# Antibody Fv design against an excisionase-family DNA-binding protein

The target is a DNA binding domain-containing protein of the excisionase family from Sphingobacteriaceae.

Target sequence, possibly a single domain: MENIILTSIDIDSLEKIIKNSVAAAIASSIPETTSKDNEQTFSISELAEYLKVTKATIHAYKKRGVFKFYQTGRTVYFIKSEVDAALKIENNKK

Starting Fv, numbered sequentially along each chain: VH: EVQLQESGPSLVKPSQTLSLTCSVTGDSIGIAIWNWIRKFPGNKLEYMGYIAFLGDTYYNPSLKSRISITRDTSKNQYYLQLNSVTTEDTATYYCARNEIGGYGSYWGQGTTLTVSS VL: DVLMTQTPLSLPVSLGDQASISCRSSQSLLSSSGNNYLEWYLQKPGQSPKLLIYKGSNRASGVPDRFSGSGSGTDFTLKISRVEAEDLGVYYCFQNFSDFFTFGAGTKLELK

The predicted pose of the binder on its target:
């Protein structure tokens, strides 16, 4: 069971805490590899073009868990660096 | 450096099964897409299908259930099987390899197959 | 199915001429990211097809700059600024954006 500790703080102090926490979260969530290659994402169509297969094959790979996917609302995407890492693993299985 | 070579019979009778082999040299089978394409008399090209690096296949719907593409990774070979051939299947058959994440392809020289009684 | 219509089917030229080949698809080949998934291939006599242009306008490695691709969506053009003897053969457009991989019927570039 989670315990929540509440303290009395004024609105200006709360705003400052939130602002600093958001800035810290943004800074810590921006990986050192936010370059084009590591943060590049693929839609289903873009991944199909990258792998030179049909979208139906990408859907099959998604269903089998070959690549980790992400979903924001109705949008499905993949991270290029994670796709490339998964390809290395599959290539090594022979 | 990657080289592909088609092999198989040059003549097949109607209603028989066409079987072709693509042999790959100059690199091991890795993460790639392995295609079959044919060219009819008159220069029309038809994309027949692929087998992908995990063994998933795509077949041109016009070939329906007549086509099968398989592979043997230990021999660095992949195969085309086309059932119930007719004279309309007379063509030059090509195997081709696509690089994942890149552009360009490696094609075999092609092998001409005639369907005739 | 995506229908690919090439015009002309035969294009007689003299060496040094400019040549222009059109390809029209029955569906848009433009992705939401702004890429056109249209390729151009050349098959010279006695050889296998070779990639000339990818994504509508990018020259493949080793392709001379006299080849240029243009267009977007459904209408695409391949231009050769000065035709050389080595450019003769059959040109094909190809789409791999849909669930159906489709070639155009081909355009034979030949001497007058």
């Amino acid at each position: 069971m989670e315990n929540i500790i509440l303290t009395s703080i004024d609105i200006d102090s709360l705003e400052k805490i939130i602002k600093n926490s958001v800035a810290a979260a943004i800074a810590s969530s921006i990986p050192e590899t936010t370059s084009k290659d590591n943060e590049q994402t693929f839609s289903i169509s873009e991944l199909a073009e990258y792998l030179k297969v049909t979208k139906a094959t990408i859907h099959a790979y998604k269903k089998r868990g070959v690549f980790k996917f992400y979903q924001t609302g109705r949008t499905v995407y993949f991270i290029k660096s994670e796709v490339d890492a998964a390809l290395k693993i599959e290539n090594n299985k022979k | 450096e990657v080289q592909l070579q088609e092999s198989g019979p040059s003549l097949v009778k109607p209603s028989q099964t066409l079987s072709l082999t693509c042999s790959v040299t100059g690199d091991s089978i890795g993460i790639a897409i392995w295609n079959w394409i044919r060219k009819f008399p008159g220069n029309k090209l038809e994309y027949m299908g692929y087998i992908a690096f995990l063994g998933d296949t795509y077949y041109n719907p016009s070939l329906k259930s007549r086509i099968s593409i398989t592979r043997d990774t230990s021999k660095n070979q992949y195969y085309l099987q086309l059932n119930s051939v007719t004279t309309e299947d007379t063509a030059t058959y090509y195997c081709a390899r696509n690089e994942i994440g890149g552009y360009g392809s490696y094609w075999g020289q092609g092998t001409t197959l005639t369907v005739s009684s | 199915d995506v229908l690919m219509t090439q015009t002309p089917l035969s294009l007689p030229v003299s060496l040094g001429d400019q040549a222009s080949i059109s390809c029209r698809s029955s569906q848009s080949l433009l992705s939401s990211s702004g890429n056109n998934y249209l390729e151009w291939y050349l098959q010279k006599p006695g050889q296998s097809p070779k990639l000339l242009i990818y994504k509508g306008s990018n020259r493949a490695s080793g392709v001379p700059d006299r080849f240029s691709g243009s267009g977007s969506g459904t209408d695409f053009t391949l231009k050769i600024s000065r035709v050389e003897a080595e450019d003769l053969g059959v040109y094909y457009c190809f789409q791999n954006f849909s669930d159906f991989f489709t070639f155009g019927a081909g355009t034979k570039l030949e001497l007058k």

All structures and binding outcomes here are computed predictions, not experimental measurements.

## The VH loops around target Leu51 and Asn91

Trial 1 is VH Ile29→Lys + VH Ile100→Val, and its predicted binding outlook is positive. Position 29 in CDR-H1 makes no lasting target contact with either side chain. In CDR-H3, Ile100 rests against target Leu51, while valine meets both Leu51 and Leu87. The smaller hydrophobic side chain may fit these leucines better, though neither replacement is tested alone. Both are carried forward in the best design so far.

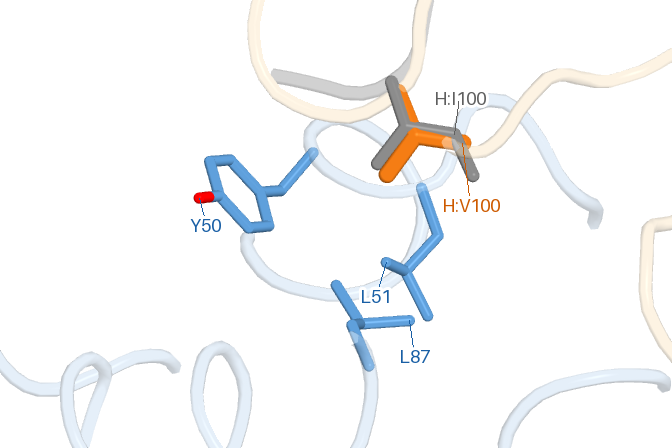
VH Ile100→Val near target Tyr50, Leu51 and Leu87, with the old side chain gray, the new one orange and target residues blue. Here and below, any dashes link polar atoms that lie close in one sampled model; only those that persist from model to model count as bonds in the text.

With VH Ile33→Leu + VL Ser31→Pro in trial 2, affinity is expected to decrease. VH Ile33 lies against target Lys52 and Val53, whereas leucine keeps only Lys52. VL position 31 has no consistent partner before or after. A close approach of like charges, VL Glu39 and target Glu49, disappears without rescuing the variant. Leucine's different branching or proline's constraint on CDR-L1 could be responsible, and neither is kept.

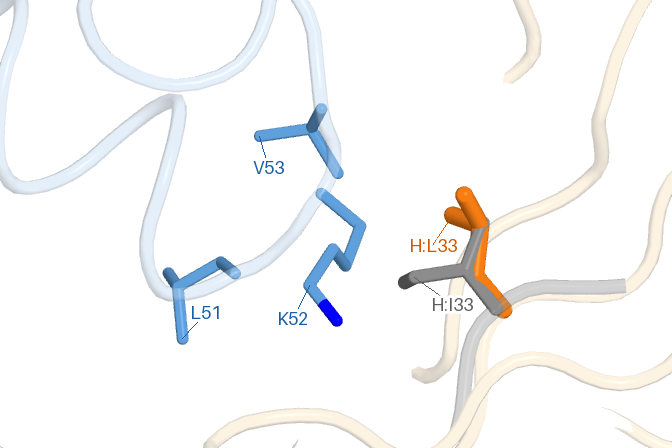
VH Ile33→Leu beside target Leu51, Lys52 and Val53.

When VH Ile31→Ser is present, in trial 3, the modelled hold on the target stays about the same. Isoleucine's packing against target Leu87 and Asn91 gives way to a hydrogen bond with Asn91. The polar contact may roughly repay the lost packing, which also includes VH Tyr103 against target Lys52. The best design so far retains Ile31.

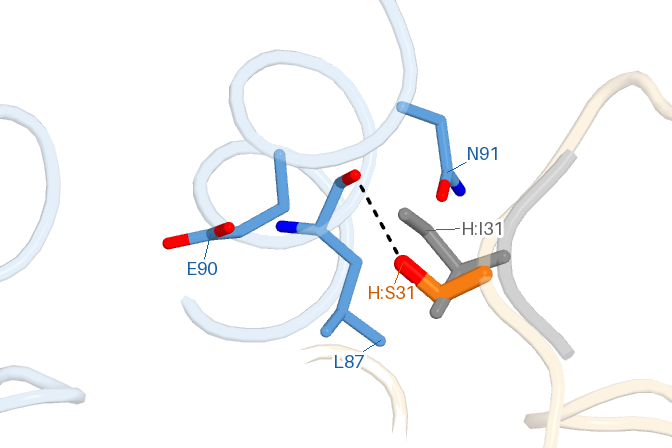
VH Ile31→Ser near target Leu87, Glu90 and Asn91, with the old binder superposed on the new pose.

## The CDR-H3 backbone at target Tyr50

For trial 4, VH Gly101→Thr, the computed outlook is negative. Glycine forms a main-chain hydrogen bond with the backbone of target Tyr50. The threonine variant cannot be placed reliably, so its contacts are unknown. Glycine allows close approaches and backbone angles that other residues resist, and this bond may depend on that freedom. Glycine stays.

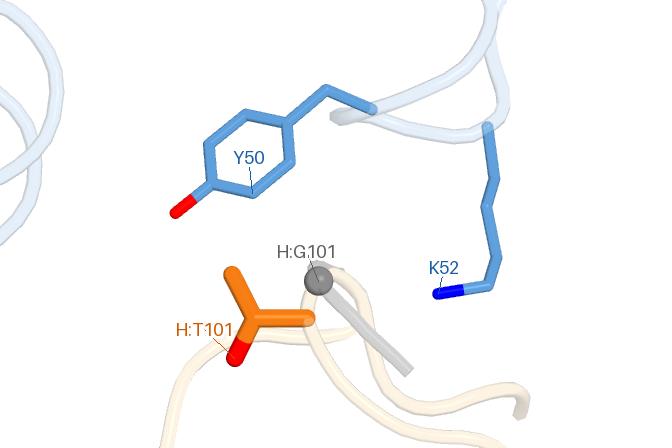
VH Gly101→Thr with target Tyr50 and Lys52.

With VH Asp56→Gly + VH Gly101→Ala in trial 5, predicted affinity falls sharply. In the best design so far, Asp56 of CDR-H2 forms a salt bridge with target Arg64 and both touches and hydrogen-bonds to target Tyr61. Glycine removes that side chain, while alanine adds a methyl group at the backbone contact with target Tyr50. No dependable pose emerges, and either change could account for the loss. Both are dropped.

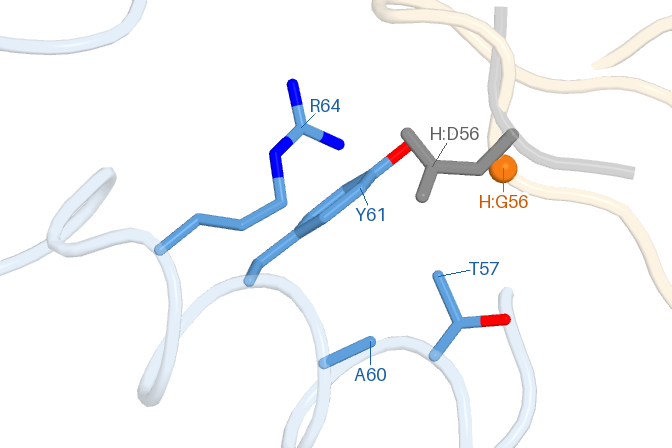
VH Asp56→Gly with target Thr57, Ala60, Tyr61 and Arg64.

Once VH Gly101→His is present, in trial 6, the binder's hold is predicted to loosen greatly. The resulting complex is too uncertain to interpret. A plausible inference is that the bulky ring cannot fit where glycine meets the backbone of target Tyr50, and disturbs it more than threonine does. Histidine is rejected.

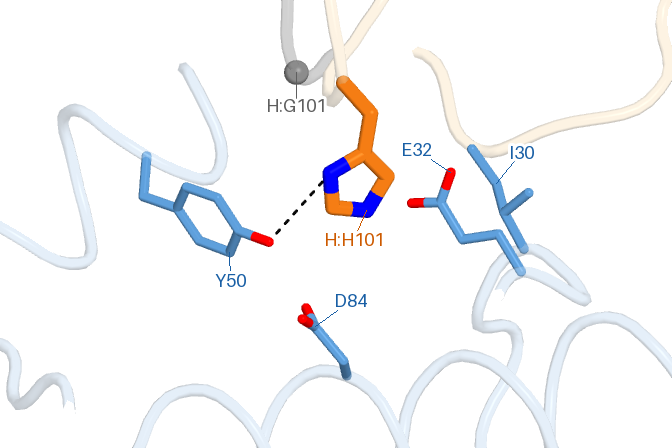
VH Gly101→His with target Ile30, Glu32, Tyr50 and Asp84.

Trial 7, VH Gly30→Tyr + VH Gly101→Leu, has a strongly negative predicted outlook. Gly30 only grazes target Asn91, while Gly101 supplies the bond to target Tyr50. With large side chains at both positions, the binding geometry is unresolved. The result fits a need for glycine at 101, although the tyrosine may contribute. Both glycines remain.

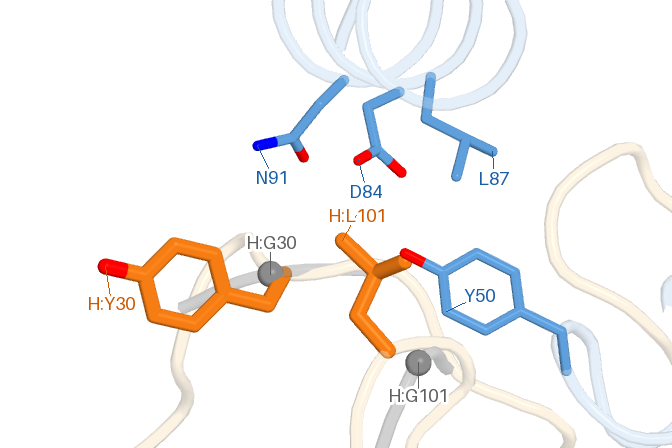
VH Gly30→Tyr + VH Gly101→Leu overlaid on the earlier design's pose, with target Tyr50, Asp84, Leu87 and Asn91.

## CDR-H2 and neighboring loops along target Thr54 to Arg64

With VH Tyr50→Glu + VH Tyr58→Trp in trial 8, affinity is expected to drop steeply. VH Tyr50 packs against target Val53 and Thr54 and hydrogen-bonds to Thr54, its backbone and Thr57. VH Tyr58 also leans on target Thr54. The variant has no trustworthy pose, but a flexible, charged glutamate seems a poor substitute for a ring that combines packing with hydrogen bonding. Tryptophan's bulk may also matter. The pair is discarded.

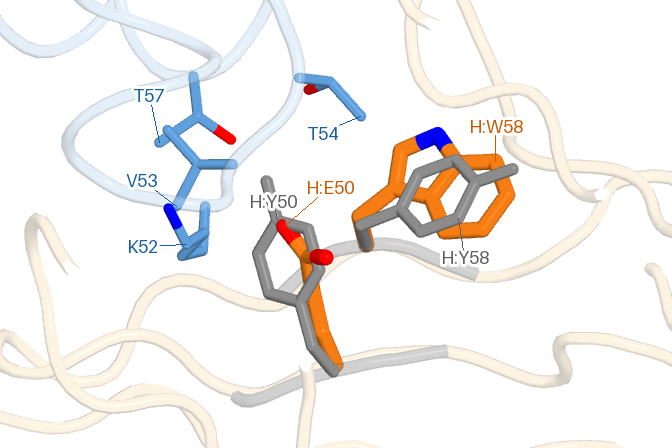
VH Tyr50→Glu + VH Tyr58→Trp overlaid on the earlier design's pose, with target Lys52, Val53, Thr54 and Thr57.

Provided VH Ala52→Asp is present, as in trial 9, the modelled hold tightens. Alanine only brushes target Val53 and Tyr61, whereas aspartate hydrogen-bonds to Tyr61. A carboxylate is a good acceptor for a tyrosine hydroxyl, which probably explains the gain. Elsewhere, the backbone of VL Phe97 gains a hydrogen bond to target Lys55, and VH Asp56 stops packing against target Tyr61. Asp52 joins the best design so far.

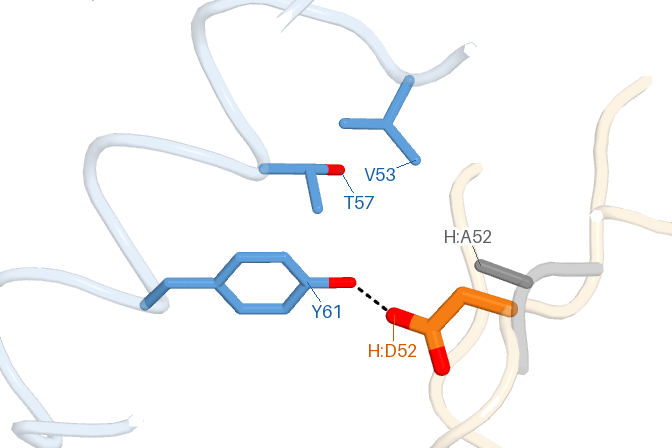
VH Ala52→Asp beside target Val53, Thr57 and Tyr61.

For trial 10, VH Ile31→Pro + VL Asp99→Ser, the computed outlook is negative. VH Ile31, now lying against target Glu90 and Asn91, becomes a proline that contacts Leu87. VL Asp99 skims target Thr54, Lys55 and Ala56, and serine skims only Thr54. VH Arg71 also comes close to target Lys94. Repulsion between those positive charges, a stiffer CDR-H1 or reduced CDR-L3 contact could each contribute. Neither replacement is adopted.

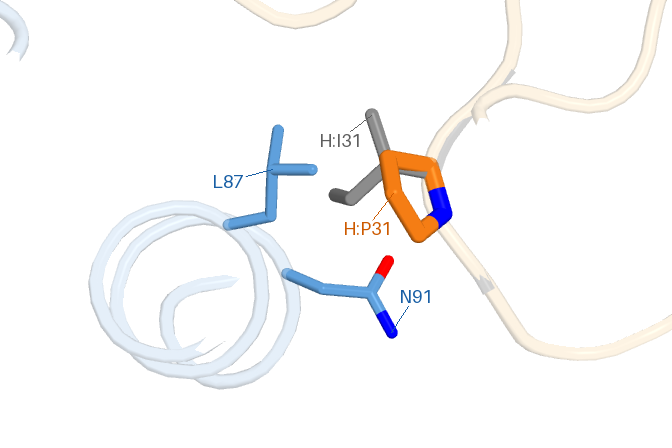
VH Ile31→Pro near target Leu87 and Asn91, with the old binder superposed on the new pose.

With VH Asp56→Gly alone in trial 11, predicted affinity decreases greatly. The salt bridge to target Arg64 vanishes, and glycine makes no stable contact in its place. This points to the charge pair as a major anchor, though added loop flexibility may also cost something. It also means that the loss in trial 5 cannot simply be assigned to Ala101. Asp56 stays.

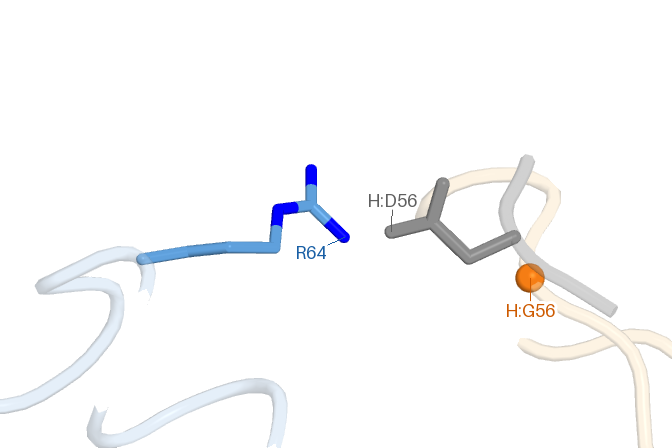
VH Asp56→Gly with target Arg64.

When trial 12 introduces VH Asp56→Phe + VH Val100→Leu, the hold is expected to loosen severely. Phenylalanine settles against target Ala60 and Tyr61 but cannot form the Arg64 salt bridge. Leucine keeps valine's contact with target Leu87 and loses Leu51. The binder shifts, gaining contacts that include a hydrogen bond from VL Ser31 to target Glu46, while VH Ile33, Phe53 and Leu54 lose their packing against target Lys52, Leu87 and Val66, respectively. New packing apparently fails to replace the charge pair, although leucine may share the blame. Both are set aside.

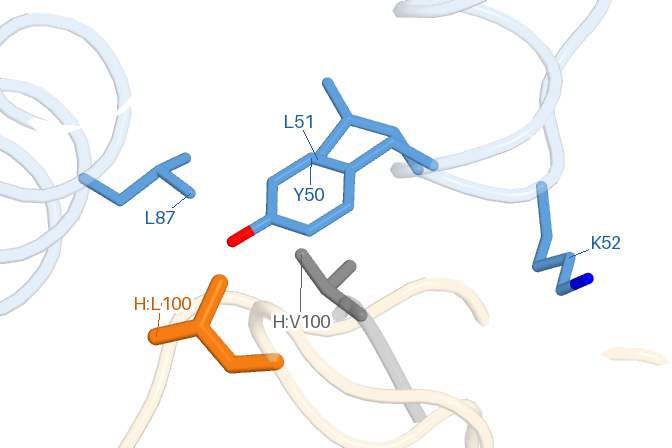
VH Val100→Leu among target Tyr50, Leu51, Lys52 and Leu87.

## Both chains along target Ser43 to Thr54

Trial 13, VH Tyr58→Asn + VL Phe101→Trp, has a positive predicted outlook. Asparagine scarcely reaches target Thr54, where tyrosine rested. Tryptophan in CDR-L3 retains phenylalanine's contacts with target Val53 and Thr54, and its larger ring may cover them better as VH position 58 shrinks. VL Lys55 also gains a salt bridge to target Glu49, while VL Phe97 loses contact with target Ser45. The contributions cannot be separated, and both replacements enter the best design so far.

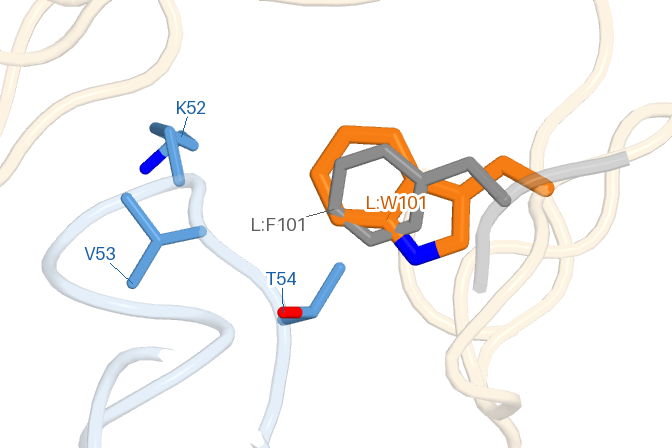
VL Phe101→Trp beside target Lys52, Val53 and Thr54.

With VH Ile33→Thr + VH Trp34→Tyr in trial 14, affinity is expected to increase. Threonine keeps the contact with target Lys52, gives up Val53 and hydrogen-bonds to the backbone of Leu51. Position 34 has no regular target partner in either form, and VH Tyr103 loses its packing against target Lys52. Leucine also lost Val53 in trial 2, so threonine's advantage may lie in its hydroxyl and its isoleucine-like branching. An indirect effect of Tyr34 remains possible. Both are carried forward.

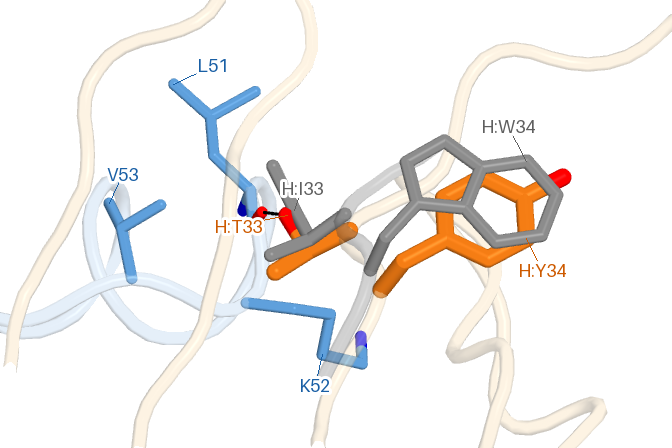
VH Ile33→Thr + VH Trp34→Tyr near target Leu51, Lys52 and Val53.

With VH Gly102→Ser + VL Ser33→Asn in place, in trial 15, the computed hold is essentially unchanged. Serine preserves glycine's backbone hydrogen bond to target Lys52. VL Asn33 trades a hydrogen bond with target Ser43 for glancing contact with Ser43, Ser45 and Glu46. VL Tyr37 gains a hydrogen bond to target Glu49 as the VH Glu99 backbone loses one to target Lys52, so gains and losses may cancel. Neither replacement is kept.

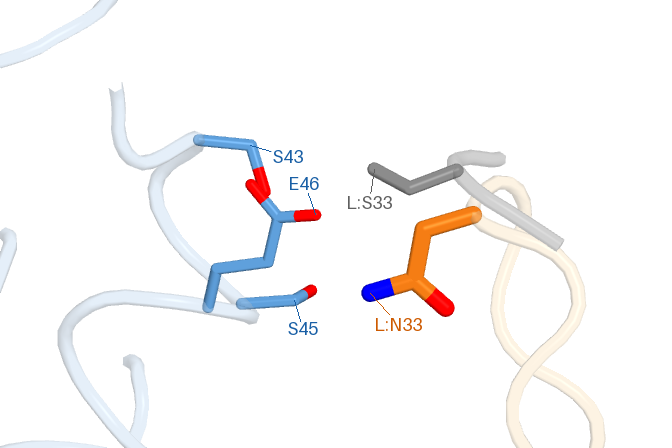
VL Ser33→Asn near target Ser43, Ser45 and Glu46.

## The whole interface

The overall best design comes from trial 14. It carries VH Ile29→Lys + Ile33→Thr + Trp34→Tyr + Ala52→Asp + Tyr58→Asn + Ile100→Val, together with VL Phe101→Trp. It is predicted to bind far better than the starting Fv, and its interface is modelled with confidence.

Final sequence: VH: EVQLQESGPSLVKPSQTLSLTCSVTGDSKGIATYNWIRKFPGNKLEYMGYIDFLGDTNYNPSLKSRISITRDTSKNQYYLQLNSVTTEDTATYYCARNEVGGYGSYWGQGTTLTVSS VL: DVLMTQTPLSLPVSLGDQASISCRSSQSLLSSSGNNYLEWYLQKPGQSPKLLIYKGSNRASGVPDRFSGSGSGTDFTLKISRVEAEDLGVYYCFQNFSDFWTFGAGTKLELK

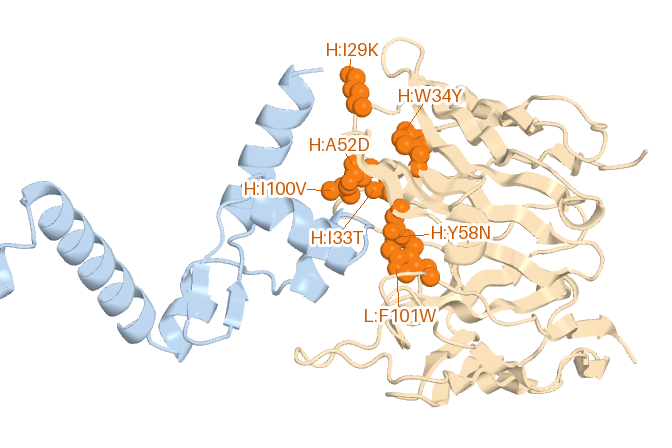
The final complex, with the target pale blue, the binder pale orange and side chains that differ from the start as orange spheres.

The predictions favor a close fit along target Tyr50 to Thr54, including hydrogen bonds to its backbone. That means glycine at VH 101, tyrosine at VH 50, a small hydroxyl-bearing residue at VH 33, a compact hydrophobic one at VH 100 and a large aromatic at VL 101. Only the glycine preference is isolated by single replacements, while the others come from pairs.

Around target Tyr61 and Arg64, they favor aspartates at VH 52 and 56, each supported by a single replacement. Beside these, VH Phe53 and Leu54 cover a largely hydrophobic patch that includes target Tyr61, Val66, Phe67 and Leu87. Elsewhere, VL Lys55 and VH Tyr103 engage target Glu49. None of these four binder residues is varied.

Serine appears tolerated at VH 31 and, alongside VL Asn33, at VH 102. The predictions argue most clearly against adding a side chain at VH 101 or removing the acid at VH 56. With less certainty about the cause, they also disfavor glutamate at VH 50, leucine at VH 33 or 100, and proline at position 31 of either chain.